Biochemist: The target is a DUF4907 domain-containing protein from Bacteroidota: MKQQTLFFIILIVTSTSIFKLYNNTNHNYSLKTFKVNNGWGYSIYKKEKLIIKQEIIPSIQSKRSFTTEKEAVVIAKLMIEKLKNNKIPSISYKELQLNGINL

The starting antibody Fv, with heavy (HC) and light (LC) chains each numbered sequentially, is: VH: EVQLVQSGAEVKKPGSSVKVSCKASGGSFESVLISWVRQAPGQGLEWMGGIFPWLGATNYAQKFQGRVTITADESTSTAYMELSSLRSEDTAVYYCARLSQNSSKNPAPSWGQGTLVTVSS VL: NFMLTQPHSVSESPGKTVTISCTRSSGDIRDNSVYWYQQRPGSAPTTVIYRGTIRPSGVPDRFSGSIDSSSNSASLTISGLKTEDEADYYCQSWDSDAKQWVFGGGTKLTVL

Predicted structure:
């Protein structure tokens, strides 16, 4: 009885660990920044597949790019955190302000 | 150009369910957001919910929470909206709409042709 | 949650200019992009303005969008009105806090 119970606990823990490792590799995102005419944009990839490309600051009412590469990186990282947490990828104006984006 | 083609009109009885499909022809769903919007006769547009097919992540309008299920099949580039416990006030045209996550392409939402669902005894 | 308020109807003669307002009830109209949709009777909506001011390819330049933060509103302006512009017009924005679309009530444009 105790050996069978320990075996099942070990199997459950091992399966959970494999599941977590599998999910971590599936959540392994990368970002690249790129220069556009008047600023910076970002791209987000998963396993070399492009999933998000933003040449302009999201959610604002204009076609303005990020002023600095640092701004693009900060917002791209925020977007990656949302993707890792299985959230719909959106950035609000308030989130831009809270992260110090020059608006 | 990506076109959204929806399933055909349906007539349903109260208490049943309906599942409407929305297929992207000429493209894929992986980098898009899909929304479902309905319009009752003589009424305005009403958002039901949406999905990001890459993740399967969904949001639902509070009014439809518990009755609506939105899914997607990336391999067939098709999204689905299922509405359960149908009532006569669910009679409407149901639209899907697509918004690209790639700002280099024209990011204006595009709309399916609509699917009339009639709920009657 | 916020509401978007539009006039129920507007009318104007061919060749003239009409402006349809879309007023946000709470928060700032600039918080998220505003979209404008045209819907002719029996047809699906089509996008005529996105991100507040931008025309999609194929939309005539007589359609324009604007944002006015002092009145907390967006506007769709159609100049050189044509009879084919007769339609229902909806504004729409995203509510980032509630994670949902919000539509205006719609405006019926009559071209007489």
């Amino acid at each position: 009885m105790k050996q069978q119970t320990l075996f099942f606990i070990i199997l459950i823990v091992t399966s959970t660990s494999i599941f977590k490792l599998y999910n971590n590799t599936n959540h392994n995102y990368s970002l690249k920044t790129f220069k556009v005419n008047n600023g910076w944009g970002y791209s987000i990839y998963k396993k070399e597949k492009l999933i998000i490309k933003q040449e302009i600051i999201p959610s604002i009412q204009s076609k303005r790019s990020f002023t600095t590469e640092k701004e693009a990186v900060v917002i791209a990282k925020l977007m990656i955190e949302k993707l890792k947490n299985n959230k719909i990828p959106s950035i609000s104006y308030k989130e831009l302000q809270l992260n110090g984006i020059n608006l | 150009e990506v076109q959204l083609v929806q399933s055909g009109a349906e007539v349903k009885k109260p208490g049943s369910s309906v599942k409407v499909s929305c297929k992207a022809s000429g493209g894929s769903f992986e980098s898009v957001l899909i929304s479902w919007v309905r319009q009752a006769p003589g009424q305005g547009l009403e958002w039901m919910g949406g999905i990001f097919p890459w993740l399967g992540a969904t949001n639902y309008a509070q009014k439809f929470q518990g009755r609506v299920t939105i899914t997607a099949d990336e391999s067939t580039s098709t999204a689905y909206m299922e509405l359960s416990s149908l009532r006569s006030e669910d009679t409407a045209v149901y639209y899907c709409a697509r918004l690209s996550q790639n700002s280099s392409k024209n990011p204006a939402p595009s709309w399916g042709q609509g699917t009339l669902v009639t709920v009657s005894s | 949650n916020f509401m978007l308020t539009q006039p129920h109807s507007v009318s104007e003669s061919p060749g003239k200019t009409v402006t349809i307002s879309c007023t946000r009830s709470s928060g700032d109209i600039r918080d998220n992009s505003v979209y404008w949709y045209q819907q002719r009777p029996g047809s699906a909506p089509t996008t005529v303005i996105y991100r507040g001011t931008i025309r999609p390819s194929g939309v005539p330049d007589r359609f324009s969008g604007s944002i006015d933060s002092s009145s907390n509103s967006a506007s769709l302006t159609i100049s050189g009105l044509k009879t084919e512009d007769e339609a229902d017009y909806y504004c729409q924005s995203w509510d980032s806090d509630a994670k949902q679309w919000v539509f205006g009530g719609g405006t019926k444009l009559t071209v007489l």

Structural biologist: Every structure and binding outcome here is a computational prediction, not a measurement.

Biochemist: HC Ala57, in CDR-H2, only grazes target loop residues Asn86, Lys87 and Ile88. Explain briefly how Ala57Ile changes binding.

Structural biologist: It boosts predicted binding, and this design becomes the incumbent. Isoleucine rests against target Leu83, Asn86 and Lys87, while HC Leu55 shifts from target Leu83 to Lys46 and Ile51. The larger hydrophobic side chain probably fills space that alanine leaves empty.

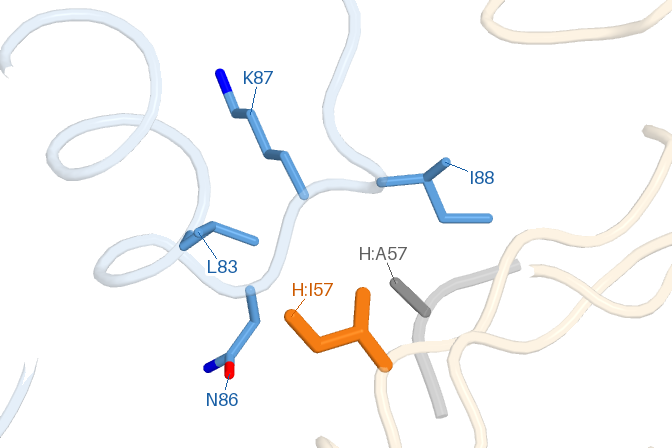
HC Ala57Ile near target Leu83, Asn86, Lys87 and Ile88, with the old side chain gray, the new one orange and target residues blue. The close-ups each come from a single predicted structure, whose polar contacts are dashed; the discussion ignores those that don't recur across predictions.

Biochemist: LC Ser33, in CDR-L1, brushes target Ser59, Ile60 and Gln61. Does Ser33Tyr improve binding?

Structural biologist: No, predicted binding is worse, so the incumbent stays. Tyrosine lies against target Pro58 and Ser59 and hydrogen-bonds to the latter's backbone. However, HC Leu33, Phe52 and Leu55 lose contact with target Ile88, Ile51 and Lys46, respectively, which may outweigh the local gain.

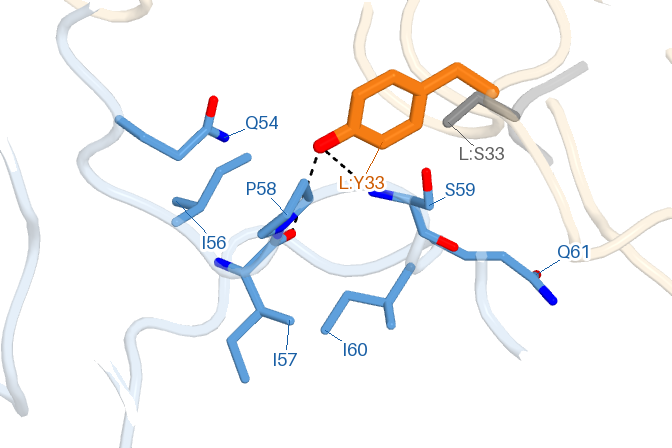
LC Ser33Tyr near target Pro58, Ser59, Ile60 and Gln61.

Biochemist: LC Lys99, in CDR-L3, sits near another positive charge, target Lys87. Tell me what Lys99Glu does to affinity.

Structural biologist: It raises predicted affinity and is carried forward. Glutamate forms a salt bridge with target Lys87, so the likely reason is that repulsion becomes attraction. Elsewhere, HC Ser31 gains hydrogen bonds to the backbone of target Leu50 and Ile51.

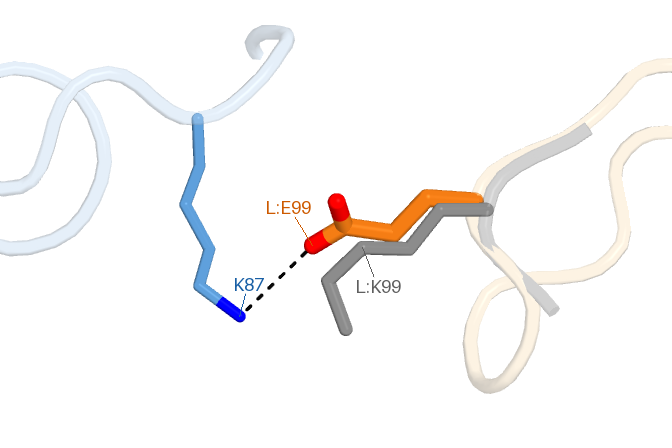
LC Lys99Glu beside target Lys87.

Biochemist: LC Asn32, in CDR-L1, rests against target Ser92. Does Asn32Tyr weaken the interaction?

Structural biologist: No, the modelled interaction is essentially unaffected, and the incumbent stands. Tyrosine contacts target Ser90, and its backbone hydrogen-bonds to target Gln61. Losses may offset this, including the contact between HC Ile57 and target Lys87.

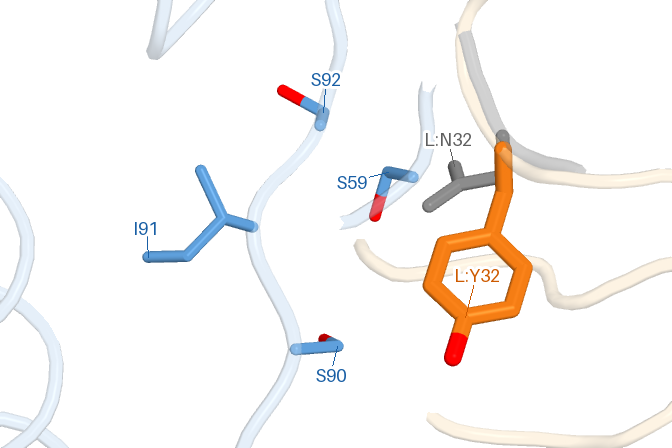
LC Asn32Tyr near target Ser90, Ile91 and Ser92.

Biochemist: With LC Glu99 in place, LC Ser33 lightly touches target Ser59 and Gln61. How does Ser33Tyr change binding in this background?

Structural biologist: It leaves predicted binding as is, so serine stays. Tyrosine meets target Ser59 and hydrogen-bonds to the backbone there and at Ile60, but LC Arg51 loses contact with target Ile56. Again the ring seems to trade contacts, this time at no net cost.

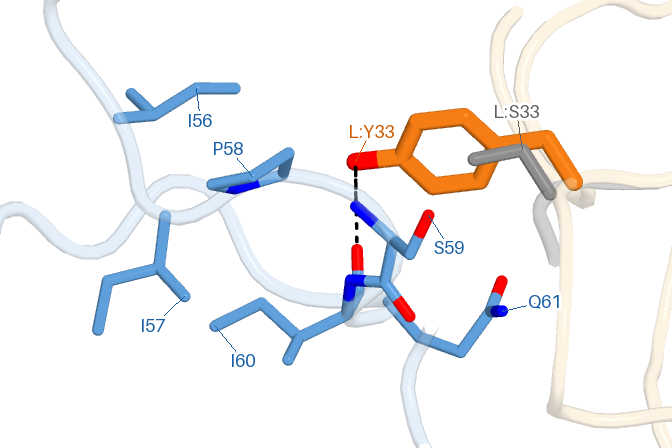
LC Ser33Tyr beside the target loop from Ile56 to Gln61.

Biochemist: Does LC Ser33Ile, replacing the same serine at the edge of target Ser59 and Gln61, improve binding?

Structural biologist: No, the prediction is roughly neutral, and the incumbent is unchanged. Isoleucine leans on target Ser59, while LC Arg30 loses contact with target Tyr93. A hydrophobic group probably earns little against a small polar loop residue.

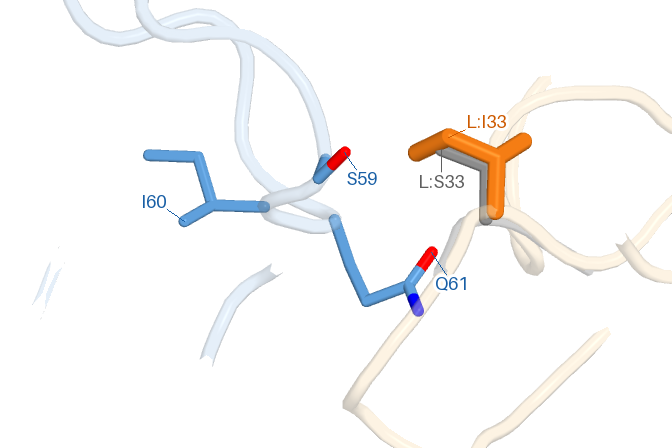
LC Ser33Ile near target Ser59, Ile60 and Gln61.

Biochemist: HC Trp54, in CDR-H2, lies against target Lys49. What does Trp54Val do to affinity?

Structural biologist: It raises computed affinity, giving a new incumbent. Valine touches both Lys49 and Ile51 on the target strand. HC Phe52 and Leu55 now reach target Leu83, and HC Ile57 reaches target Ile88. Removing the bulky indole plausibly lets the whole loop settle onto this hydrophobic patch.

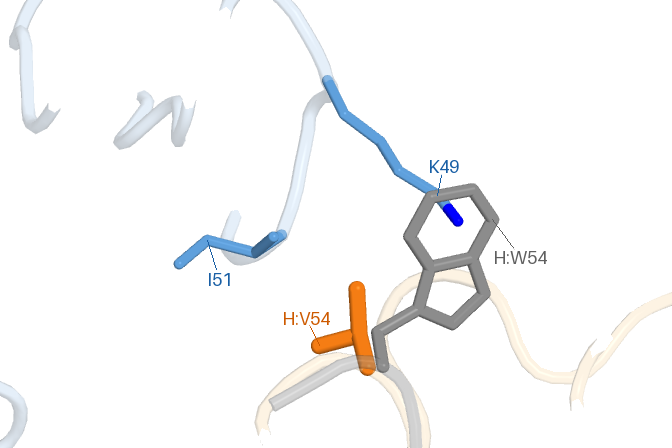
HC Trp54Val beside target Lys49 and Ile51.

Biochemist: LC Asp31, in CDR-L1, makes a backbone-to-backbone hydrogen bond with target Tyr93 and also bonds to the backbone of target Lys94. Does Asp31Arg weaken the interaction?

Structural biologist: No, the predicted interaction is about the same, and aspartate stays. Arginine gives up those bonds to the helix but lies against target Tyr93, and LC Ser96 gains contact with target Ser92. The added packing may compensate.

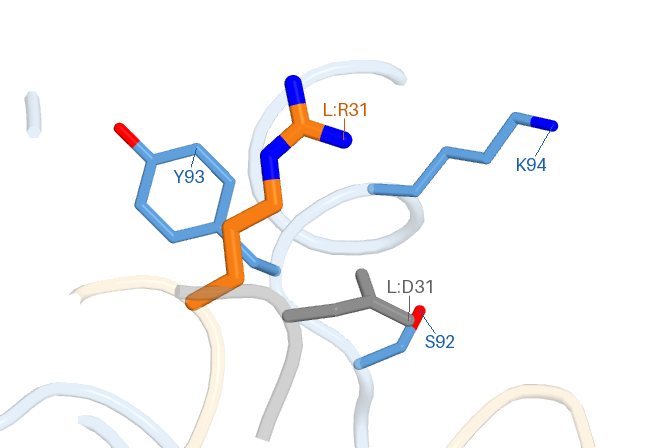
LC Asp31Arg near target Ser92, Tyr93 and Lys94.

Biochemist: In the incumbent, LC Ser96 of CDR-L3 hardly reaches target Ser92. Explain briefly how Ser96Asn changes binding.

Structural biologist: It leaves modelled binding as is and is not kept. Asparagine meets target Ser92 more fully, and LC Asn32 gains a hydrogen bond to target Ser90. Such polar contacts may do little more than replace those with water.

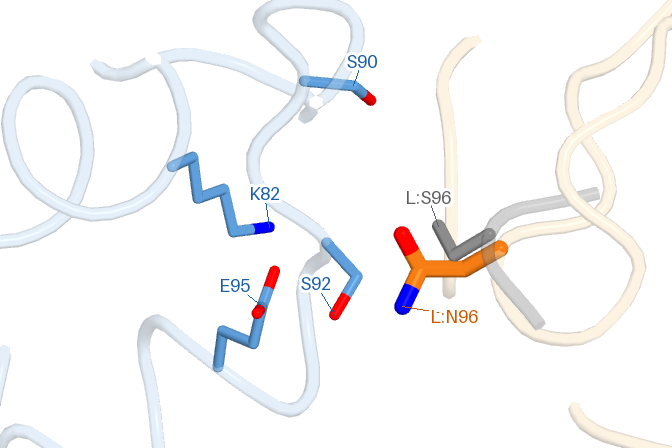
LC Ser96Asn near target Lys82, Ser90, Ser92 and Glu95.

Biochemist: HC Ile57 now nestles against target Leu83, Asn86, Lys87 and Ile88. Does Ile57Tyr improve binding?

Structural biologist: No, it makes predicted binding worse, so isoleucine stays. Tyrosine still touches target Leu83 and Asn86, hydrogen-bonding to the former's backbone and to the latter. But it loses target Lys87 and Ile88, and HC Phe52 loses target Ile51. The site seems to suit something larger than alanine yet more compact than tyrosine.

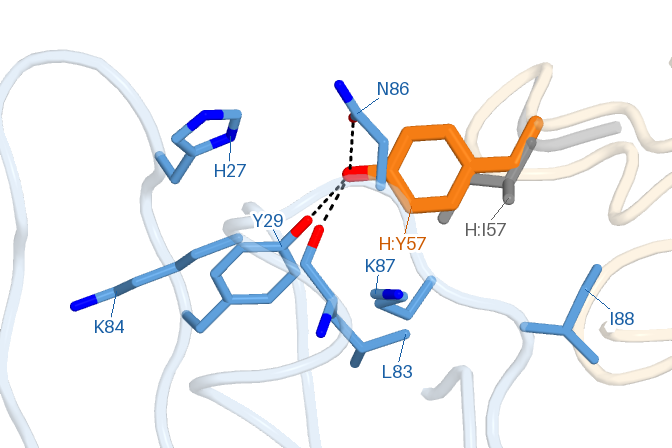
HC Ile57Tyr near target Leu83, Asn86, Lys87 and Ile88.

Biochemist: HC Gln101, in CDR-H3, shares a backbone-to-backbone hydrogen bond with target Lys53. Tell me what Gln101Leu does to affinity.

Structural biologist: It raises predicted affinity and joins the incumbent. Leucine keeps the backbone bond and adds contacts with target Ile52 and Pro89. These nonpolar neighbours probably suit a hydrocarbon side chain better than an amide, which is costly to bury without partners.

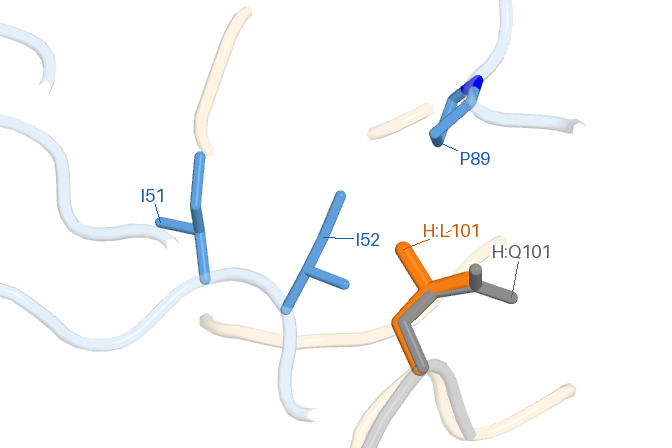
HC Gln101Leu near target Ile51, Ile52 and Pro89.

Biochemist: HC Leu55, in CDR-H2, sits among target Tyr29, Lys46 and Leu83. Does Leu55Phe weaken the interaction?

Structural biologist: Yes, it greatly weakens the predicted interaction, and leucine stays. Phenylalanine keeps those partners and adds target Ile51, and HC Glu30 gains a salt bridge with target Lys49. Yet HC Phe52 loses target Ile51, and HC Leu101 loses target Pro89. The rigid ring may crowd the patch, though the contacts alone don't explain so large a drop.

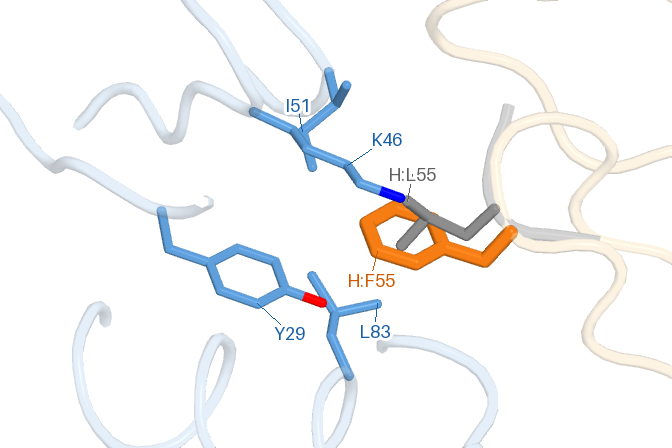
HC Leu55Phe among target Tyr29, Lys46, Ile51 and Leu83.

Biochemist: LC Ile54, in CDR-L2, rests against target Lys63. How does Ile54Glu change binding?

Structural biologist: Computed binding stays as it is, and so does the incumbent. Despite their opposite charges, glutamate only skims target Lys63 and forms no salt bridge. LC Arg51 also loses its hydrogen bond to the backbone of target Ile57. The side chain at LC position 54 seems to contribute little.

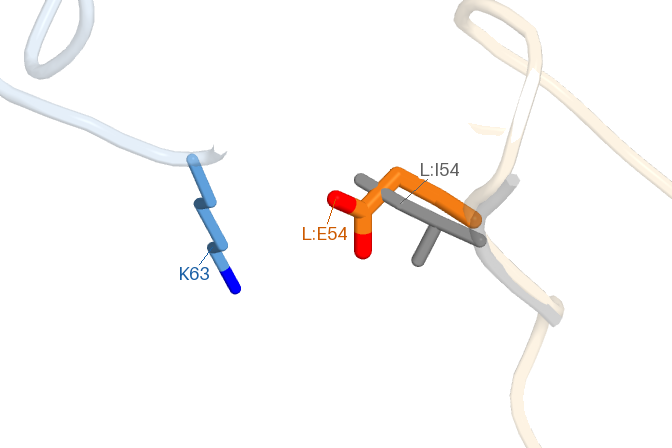
LC Ile54Glu beside target Lys63.

Biochemist: LC Ser33 now makes only glancing contact with target Ser59. Does Ser33Pro improve binding?

Structural biologist: No, it is predicted to be roughly neutral and is not carried forward. Proline sits against target Ser59, and the LC Gly52 backbone bonds to target Gln61. HC Ser104 loses hydrogen bonds to target Lys53 and Glu55, however, so gains and losses may again cancel.

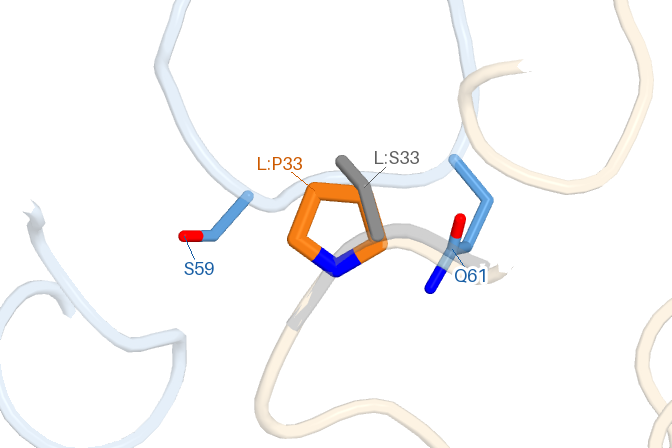
LC Ser33Pro near target Ser59 and Gln61.

Biochemist: LC Asp31 still hydrogen-bonds to the backbone of target Tyr93 and Lys94. What does Asp31Tyr do to affinity?

Structural biologist: It leaves expected affinity unchanged, and the incumbent holds. Like arginine, tyrosine exchanges those bonds for packing against target Tyr93, suggesting that either arrangement serves about equally well.

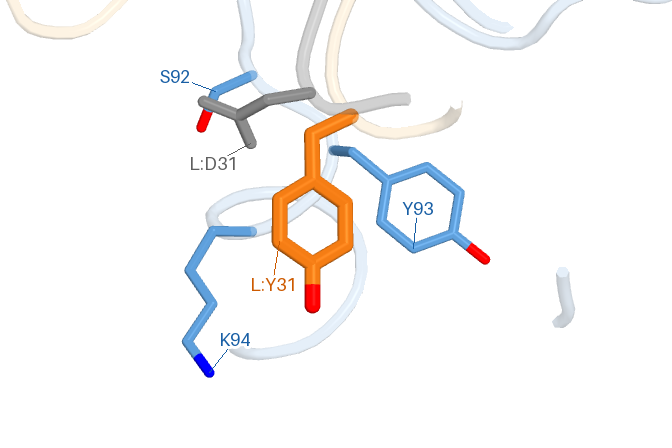
LC Asp31Tyr near target Ser92, Tyr93 and Lys94.

Biochemist: Which design ranks best overall?

Structural biologist: The one combining the substitutions HC Trp54Val, HC Ala57Ile, HC Gln101Leu and LC Lys99Glu. Its predicted binding is far better than the starting design's, and its interface is modelled with confidence.

Its sequence is: VH: EVQLVQSGAEVKKPGSSVKVSCKASGGSFESVLISWVRQAPGQGLEWMGGIFPVLGITNYAQKFQGRVTITADESTSTAYMELSSLRSEDTAVYYCARLSLNSSKNPAPSWGQGTLVTVSS VL: NFMLTQPHSVSESPGKTVTISCTRSSGDIRDNSVYWYQQRPGSAPTTVIYRGTIRPSGVPDRFSGSIDSSSNSASLTISGLKTEDEADYYCQSWDSDAEQWVFGGGTKLTVL

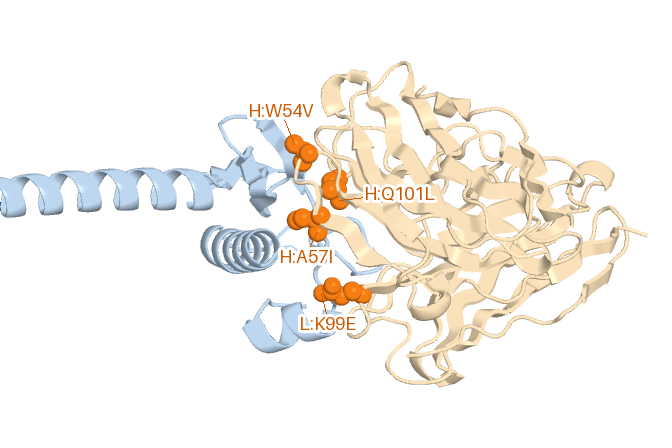
The whole final complex, with the target pale blue, the binder pale orange and the side chains that differ from the start as orange spheres.

Biochemist: What does this target want from a binder?

Structural biologist: The predictions favor closely fitted aliphatic side chains on and around the patch formed by target Ile51, Ile52, Leu83, Ile88 and Pro89. HC Val54, Leu55, Ile57 and Leu101 supply them, alongside the ring of HC Phe52. They also favor a negative charge at LC position 99, facing target Lys87. The best model retains hydrogen bonds to the target backbone, from HC Leu101 and Ser103 to target Lys53, from HC Ser31 to target Leu50 and Ile51, and from LC Arg51 to target Ile57 and Ile60.

They disfavor the bulky aromatics tried at HC positions 54, 55 and 57, especially phenylalanine at 55, and a lysine opposite target Lys87. The substitutions tried at LC positions 31, 32, 33, 54 and 96 bring no predicted gain, even where they add contacts, and tyrosine at LC position 33 can be a liability.